Side-chain changes in a nanobody against Helicobacter pylori uS15

The target is small ribosomal subunit protein uS15 from Helicobacter pylori.

Target sequence: MALNLEKKQEIIKAFATKENDTGSCEVQVALLNERIKLLTEHLKANPKDHSSRLGLLKLVAQRRNLLKYIKRTNHARYVVLIEKLGIKDR

Starting nanobody, numbered sequentially along the chain: EVQLVESGGGVVQPGGSLRLSCAASGFTLSDYIMYWYRQAAGIERELIASIFRDGRAYYVDSVKGRFTISRDNSENTMYLQMNSLRAEDTGLYYCAADGSRYSIRPDYWGQGTLVTVSS

The predicted pose of the binder on its target:
């Protein structure tokens, strides 16, 4: 499920690690996190939408991979990021 | 009026120690995630330590075991104890306060205190 432009820009501004940062791992995780939330709510209302369920699994895997990278390369930032997004540490 | 004021910077020999202070006014420090950032010449500021509202502390690998972040809520002040200092620790040290629930950008910044490690 795609984010509208306004929400996307809000998330980019909130999670940019520096001025004009539109593509850092933190921004990418935050955008994925919001898409996962939206798709999860969609699937609560449409539990037999198997195409969207496969899409959700892909997004979750993408977020996990980015989080593993951030955790390995910058643990201090990882902890702040998961706290702000409400993501459980594995 | 919100204000963060760092102090305790100075010149020290390699292997030495310094204690930085960050005095907060205009807000209760323990309601915020508090950070220390470091900026070496020609490099962007880097997060080096944080202390969360519940007192948990986190560090980047380059300072872990040598630096300790702490706070004194009665004085509304955060500290950074820096031990076993190295030349690469030279830089401006900033404290920052983060009260936002949904942003990783700090709300408030101090002016910085200079630490120079030289033989």
């Amino acid at each position: 499920m795609a984010l509208n432009l306004e929400k996307k820009q809000e998330i980019i501004k909130a999670f940019a690690t520096k001025e004009n940062d539109t593509g850092s791992c933190e921004v990418q995780v935050a955008l994925l996190n919001e898409r996962i939330k939206l798709l999860t709510e969609h699937l609560k209302a449409n539990p037999k939408d198997h195409s969207s369920r496969l899409g959700l699994l892909k997004l979750v895997a993408q977020r996990r991979n980015l989080l593993k990278y951030i955790k390995r390369t910058n643990h201090a930032r990882y902890v702040v990021l998961i706290e702000k997004l409400g993501i459980k540490d594995r | 009026e919100v204000q963060l004021v760092e102090s305790g910077g100075g010149v020290v020999q390699p292997g030495g120690s310094l204690r930085l202070s960050c005095a907060a006014s205009g807000f209760t420090l323990s309601d915020y995630i508090m950070y220390w950032y470091r900026q070496a010449a020609g490099i962007e500021r880097e997060l080096i330590a944080s202390i969360f509202r519940d007192g948990r502390a986190y560090y980047v690998d380059s300072v872990k075991g040598r630096f300790t972040i702490s706070r004194d809520n009665s004085e509304n002040t955060m500290y950074l104890q820096m031990n076993s200092l190295r030349a690469e620790d030279t830089g401006l040290y900033y404290c920052a306060a983060d009260g936002s629930r949904y942003s990783i950008r700090p709300d408030y910044w101090g002016q910085g205190t200079l630490v120079t490690v030289s033989s």

All structures and binding effects here are model predictions, and experiments might show something different.

Trial 1 makes p.Arg56Lys in the binder's CDR2 loop, and the change is predicted to be tolerated. Arg56 forms a salt bridge with target Glu83, whereas the shorter lysine keeps the charge but finds no lasting partner. This suggests that the bridge contributes little. The starting design remains the parent sequence, the best so far, on which the next change is made.

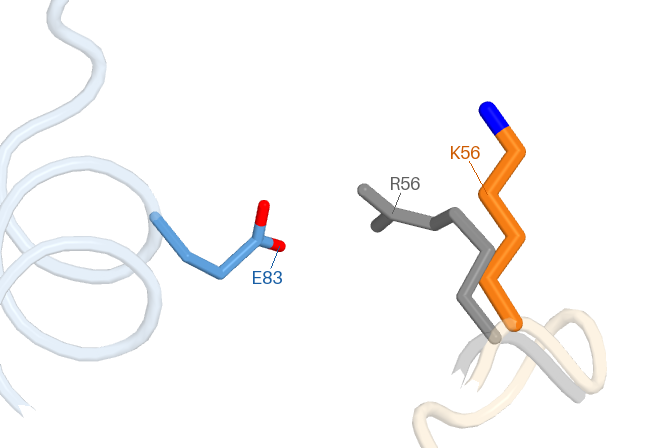
Close-up of p.Arg56Lys, with the old side chain in gray, the new one in orange and target Glu83 in blue. Dashes in these pictures mark polar contacts in a single prediction; a bond that most other predictions lack is treated as absent in the text.

Trial 2, p.Phe52Val in CDR2, is predicted to be damaging. The phenylalanine ring lies against Val79, Val80 and Glu83 on a target helix, and with valine the binder can no longer be placed reliably. Valine is also hydrophobic, but its short side chain, branched next to the backbone, may fit this position poorly. Phe52 stays.

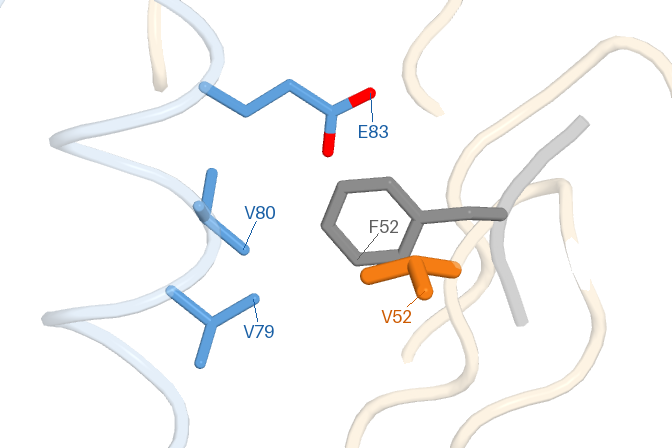
The change p.Phe52Val beside target Val79, Val80 and Glu83.

In trial 3, the CDR2 change p.Tyr59Gly is predicted to be advantageous. Tyrosine and glycine both only graze target Ala76, so the contacts do not explain the gain. Removing the side chain might let nearby binder residues settle differently. Gly59 enters the parent sequence.

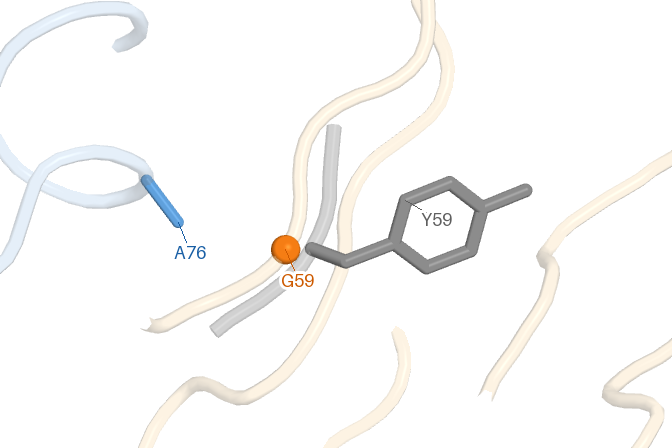
The change p.Tyr59Gly near target Ala76.

Trial 4 introduces p.Ile104Leu in CDR3 and is predicted to be tolerated. Isoleucine makes a backbone-to-backbone hydrogen bond with target Ala14 and rests against target Phe15, Glu26 and Lys84. Leucine keeps the bond and trades the Lys84 contact for target Leu81. The two isomers appear to fill this partly hydrophobic site about equally well, and the parent sequence keeps isoleucine.

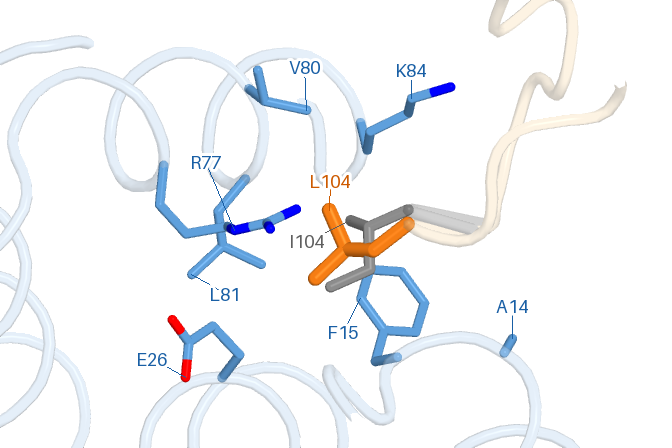
The change p.Ile104Leu among target Ala14, Phe15, Glu26, Leu81 and Lys84.

Trial 5 tests p.Ile104Phe, with a damaging predicted effect. Where isoleucine sits between target Phe15, Glu26 and Lys84, phenylalanine yields no dependable bound arrangement. A rigid aromatic ring is plausibly too bulky for a space that accepts either aliphatic isomer. The change is dropped.

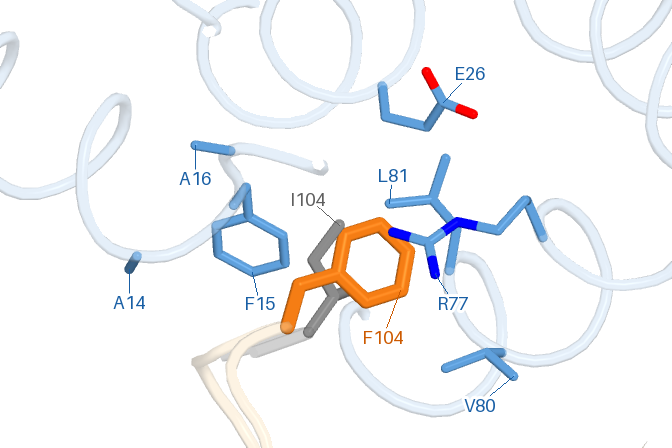
The change p.Ile104Phe with target Ala14, Phe15, Glu26, Arg77 and Leu81.

In trial 6, p.Ile104Val is predicted to be tolerated. Valine preserves the backbone bond to target Ala14, although its packing shrinks to target Phe15 alone. A small branched side chain thus seems sufficient here, and the lost contacts with target Glu26 and Lys84 look secondary. The parent sequence is unchanged.

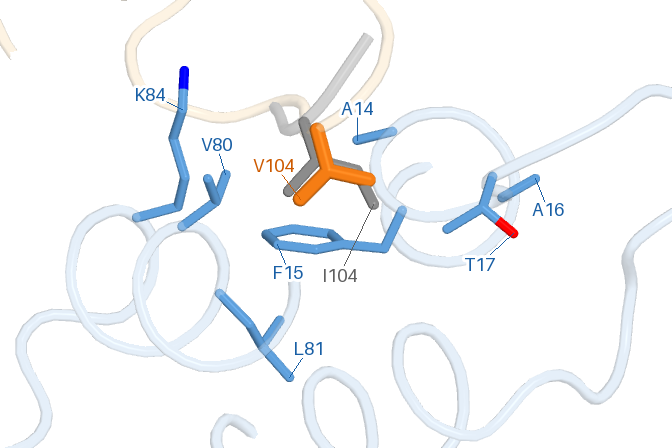
The change p.Ile104Val with target Ala14, Phe15, Val80, Leu81 and Lys84.

Trial 7 combines p.Ile104Pro + p.Arg105Gly in CDR3, a pair predicted to be damaging. In the parent sequence, Ile104 bonds to target Ala14 while Arg105 skims target Lys13, Ala14, Ala16 and Lys18. The variant's placement is uncertain. Proline lacks a backbone amide hydrogen and glycine adds flexibility, so either could unsettle the pairing with Ala14, but their effects cannot be separated. Neither is kept.

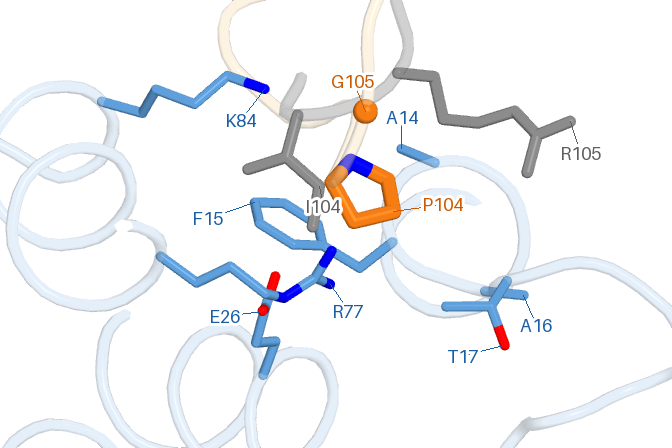
The changes p.Ile104Pro + p.Arg105Gly near target Ala14, Phe15, Ala16 and Glu26.

Trial 8, p.Tyr102Phe in CDR3, is predicted to be tolerated. Tyrosine lightly touches target Ala14, Phe15 and Lys84. Phenylalanine still brushes the first two, and elsewhere binder Tyr58 gains packing against target Ala76. The hydroxyl appears dispensable, but its removal brings no clear gain, so Tyr102 remains.

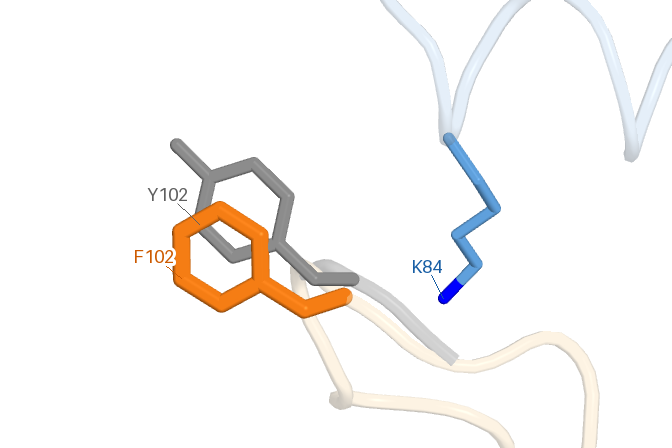
The change p.Tyr102Phe beside target Lys84.

For trial 9, the CDR3 change p.Asp98Tyr is predicted to be severely damaging. Aspartate forms a salt bridge with target Lys84, and the tyrosine variant has no credible docked position. Loss of the negative charge, the bulk of the ring, or both may be responsible. Asp98 is retained.

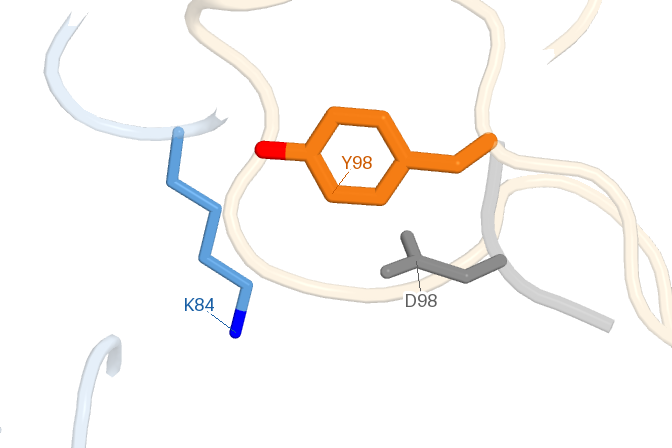
The change p.Asp98Tyr beside target Lys84.

Trial 10 makes p.Arg101Asp + p.Tyr102Lys in CDR3, and the pair is predicted to be tolerated. Binder position 101 stays in marginal contact with target Lys84 despite the charge reversal, and Lys102 grazes target Ala14 and Phe15 much as tyrosine does. Such loose contact probably explains why very different side chains are accepted. The parent sequence stands.

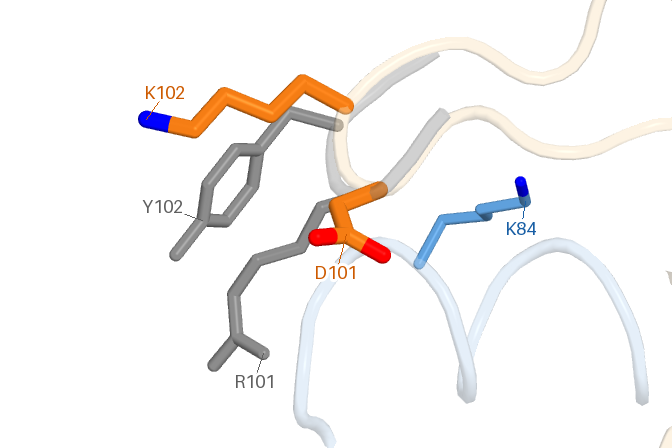
The changes p.Arg101Asp + p.Tyr102Lys near target Lys84.

In trial 11, p.Tyr58Ile + p.Ser100Glu, in CDR2 and CDR3 respectively, is predicted to be tolerated. Isoleucine keeps tyrosine's packing against target His75 and Val79 and adds Ala76, suggesting that this patch does not require a ring. Glu100 loses serine's backbone hydrogen bond to target Lys84, but the backbones of binder Gly99 and Arg101 now bond to that lysine, and binder Tyr102 bonds to target Asn33. Gains and losses may cancel, and neither change is carried forward.

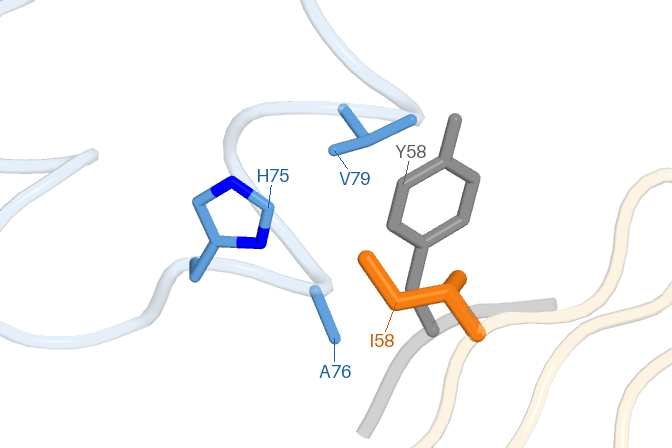
The change p.Tyr58Ile against target His75, Ala76 and Val79.

Trial 12 joins p.Phe52Leu + p.Ile104Leu, in CDR2 and CDR3, and is predicted to be advantageous. Leu52 gives up the ring's broad packing and only just reaches target Val80. Leu104 keeps the contacts with target Ala14, Phe15 and Glu26, exchanging Lys84 for Arg77 and Leu81. Elsewhere, binder Ile33 meets target Val80, binder Tyr37 hydrogen-bonds to target Arg77, and binder Ser50 bonds to the backbone of target Ala76, while binder Arg56 loses its salt bridge.

Since p.Ile104Leu alone makes little difference, the gain probably depends on Leu52, by itself or in combination. Leucine may allow a closer approach than phenylalanine while filling space that valine cannot. Both changes enter the parent sequence.

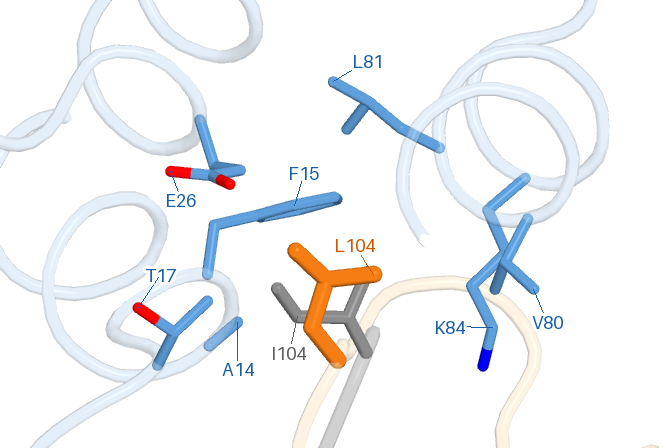
The change p.Ile104Leu with target Ala14, Phe15, Glu26, Val80 and Leu81.

Trial 13, p.Leu104Met, is predicted to be strongly damaging. Methionine retains the backbone bond to target Ala14 and the packing against Phe15, Arg77 and Leu81, but swaps target Glu26 for Val80. Binder Ser100 also loses a hydrogen bond to target Lys84. These modest shifts do not fully explain so large an effect. The site may prefer the compact, branched shapes of leucine, isoleucine and valine to a flexible, unbranched chain. Leu104 stays.

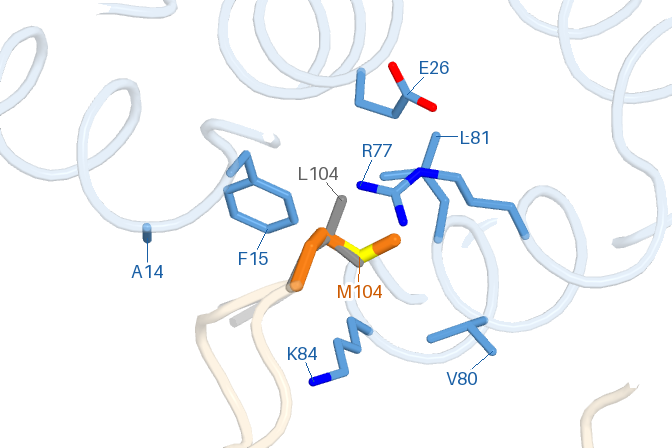
The change p.Leu104Met among target Phe15, Glu26, Arg77, Val80 and Leu81.

Trial 14 pairs p.Asp98Glu + p.Leu104Trp, and the predicted effect is severely damaging. In the parent sequence, Asp98 bridges to target Lys84 and Leu104 nestles against target Phe15 and Leu81, but the variant cannot be positioned with any certainty. Tryptophan may overfill the site, as phenylalanine seems to, and the longer glutamate may misplace its charge. Neither is tested alone, and both are discarded.

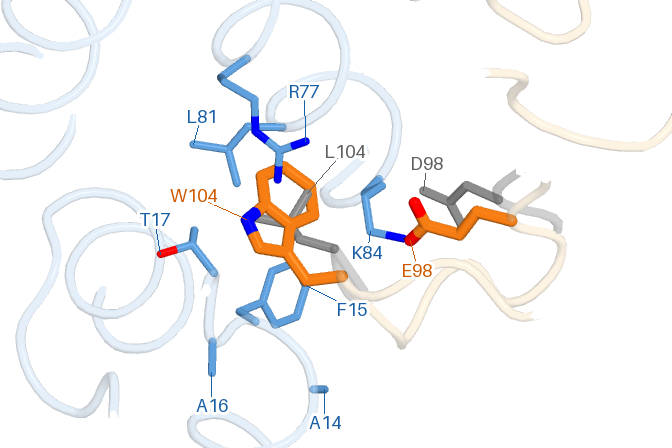
The changes p.Asp98Glu + p.Leu104Trp with target Ala14, Phe15, Arg77, Leu81 and Lys84.

In trial 15, the CDR3 pair p.Ser100Gly + p.Arg101Lys is predicted to be advantageous. Ser100 hydrogen-bonds to target Lys84 through both backbone and side chain, while Arg101 hardly reaches it. Afterwards Gly100 makes only faint contact, and the backbone of Lys101 takes up a bond to Lys84. Binder Tyr37 loses its bond to target Arg77, and binder Glu44 loses a salt bridge with target Lys18. These contacts do not account for the gain, although glycine might ease the turn of the loop. The two changes join the parent sequence, with their separate contributions unknown.

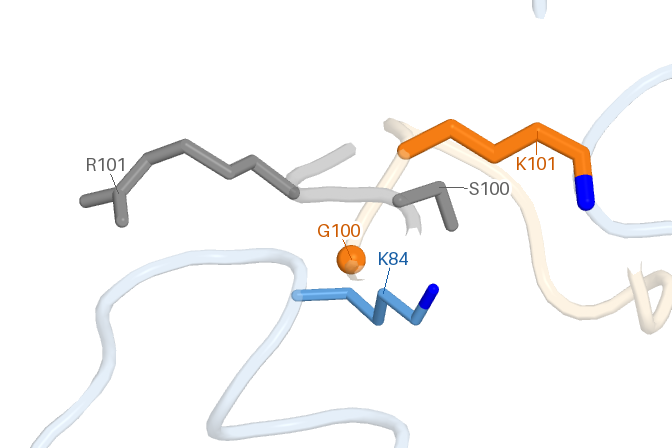
The changes p.Ser100Gly + p.Arg101Lys near target Lys84, with the old binder laid onto the new pose.

Trial 16 makes p.Gly59Phe in CDR2, which is predicted to be advantageous. Glycine grazes target Ala76, and phenylalanine adds only a light touch on target His75. Nearby, the backbone of binder framework residue Leu47 gains a hydrogen bond to target Asn74, and binder Ser50 settles against target Ala76, so the benefit may be indirect. Size alone cannot explain this position, since removing tyrosine also helps. The hydroxyl may be unfavorable, or the intervening changes may have made room for a ring. Phe59 is kept.

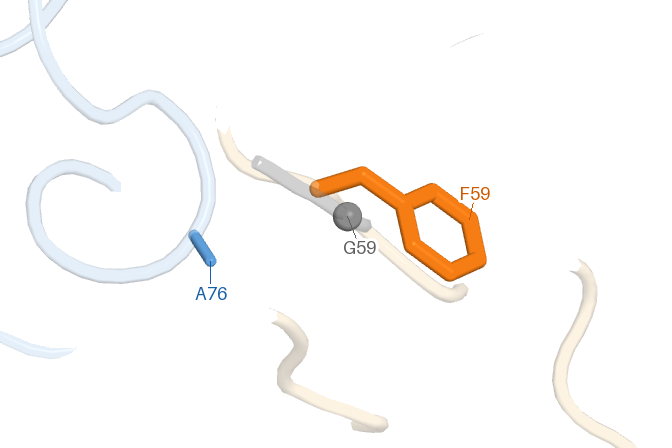
The change p.Gly59Phe near target Ala76.

The best design of the series carries p.Phe52Leu + p.Tyr59Phe + p.Ser100Gly + p.Arg101Lys + p.Ile104Leu. It ranks far above the start in the predictions, and its interface is modelled with confidence.

Final sequence: EVQLVESGGGVVQPGGSLRLSCAASGFTLSDYIMYWYRQAAGIERELIASILRDGRAYFVDSVKGRFTISRDNSENTMYLQMNSLRAEDTGLYYCAADGGKYSLRPDYWGQGTLVTVSS

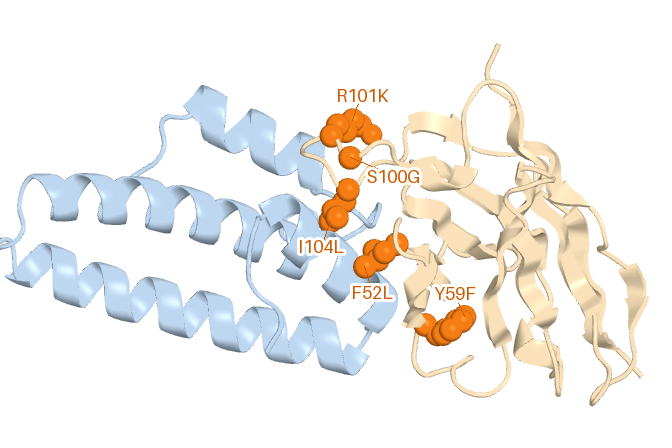
The whole final complex, with the target in pale blue, the binder in pale orange and the side chains that differ from the start as orange spheres.

Against this target, the predictions favor a CDR3 that holds both the Ala14–Phe15 region and Lys84. Binder position 104 pairs its backbone with target Ala14 and does best with a branched aliphatic side chain, leucine in the final design. Target Lys84 takes a salt bridge from binder Asp98 and hydrogen bonds from the backbones of binder Lys101 and Ser103, with Gly100 and Lys101 favored as a pair.

Along target residues Asn74 to Glu83, the modelled interface rests on binder Tyr35, Leu47, Ser50, Tyr58 and Val60, plus a salt bridge from Arg53. The predictions favor leucine at binder position 52 alongside Leu104, and phenylalanine at 59, while positions 56, 58 and 102 accept the alternatives tried. They argue against valine at 52, tyrosine at 98, and methionine or phenylalanine at 104. Proline or tryptophan at 104, glycine at 105 and glutamate at 98 also warrant caution, although that evidence comes only from paired changes.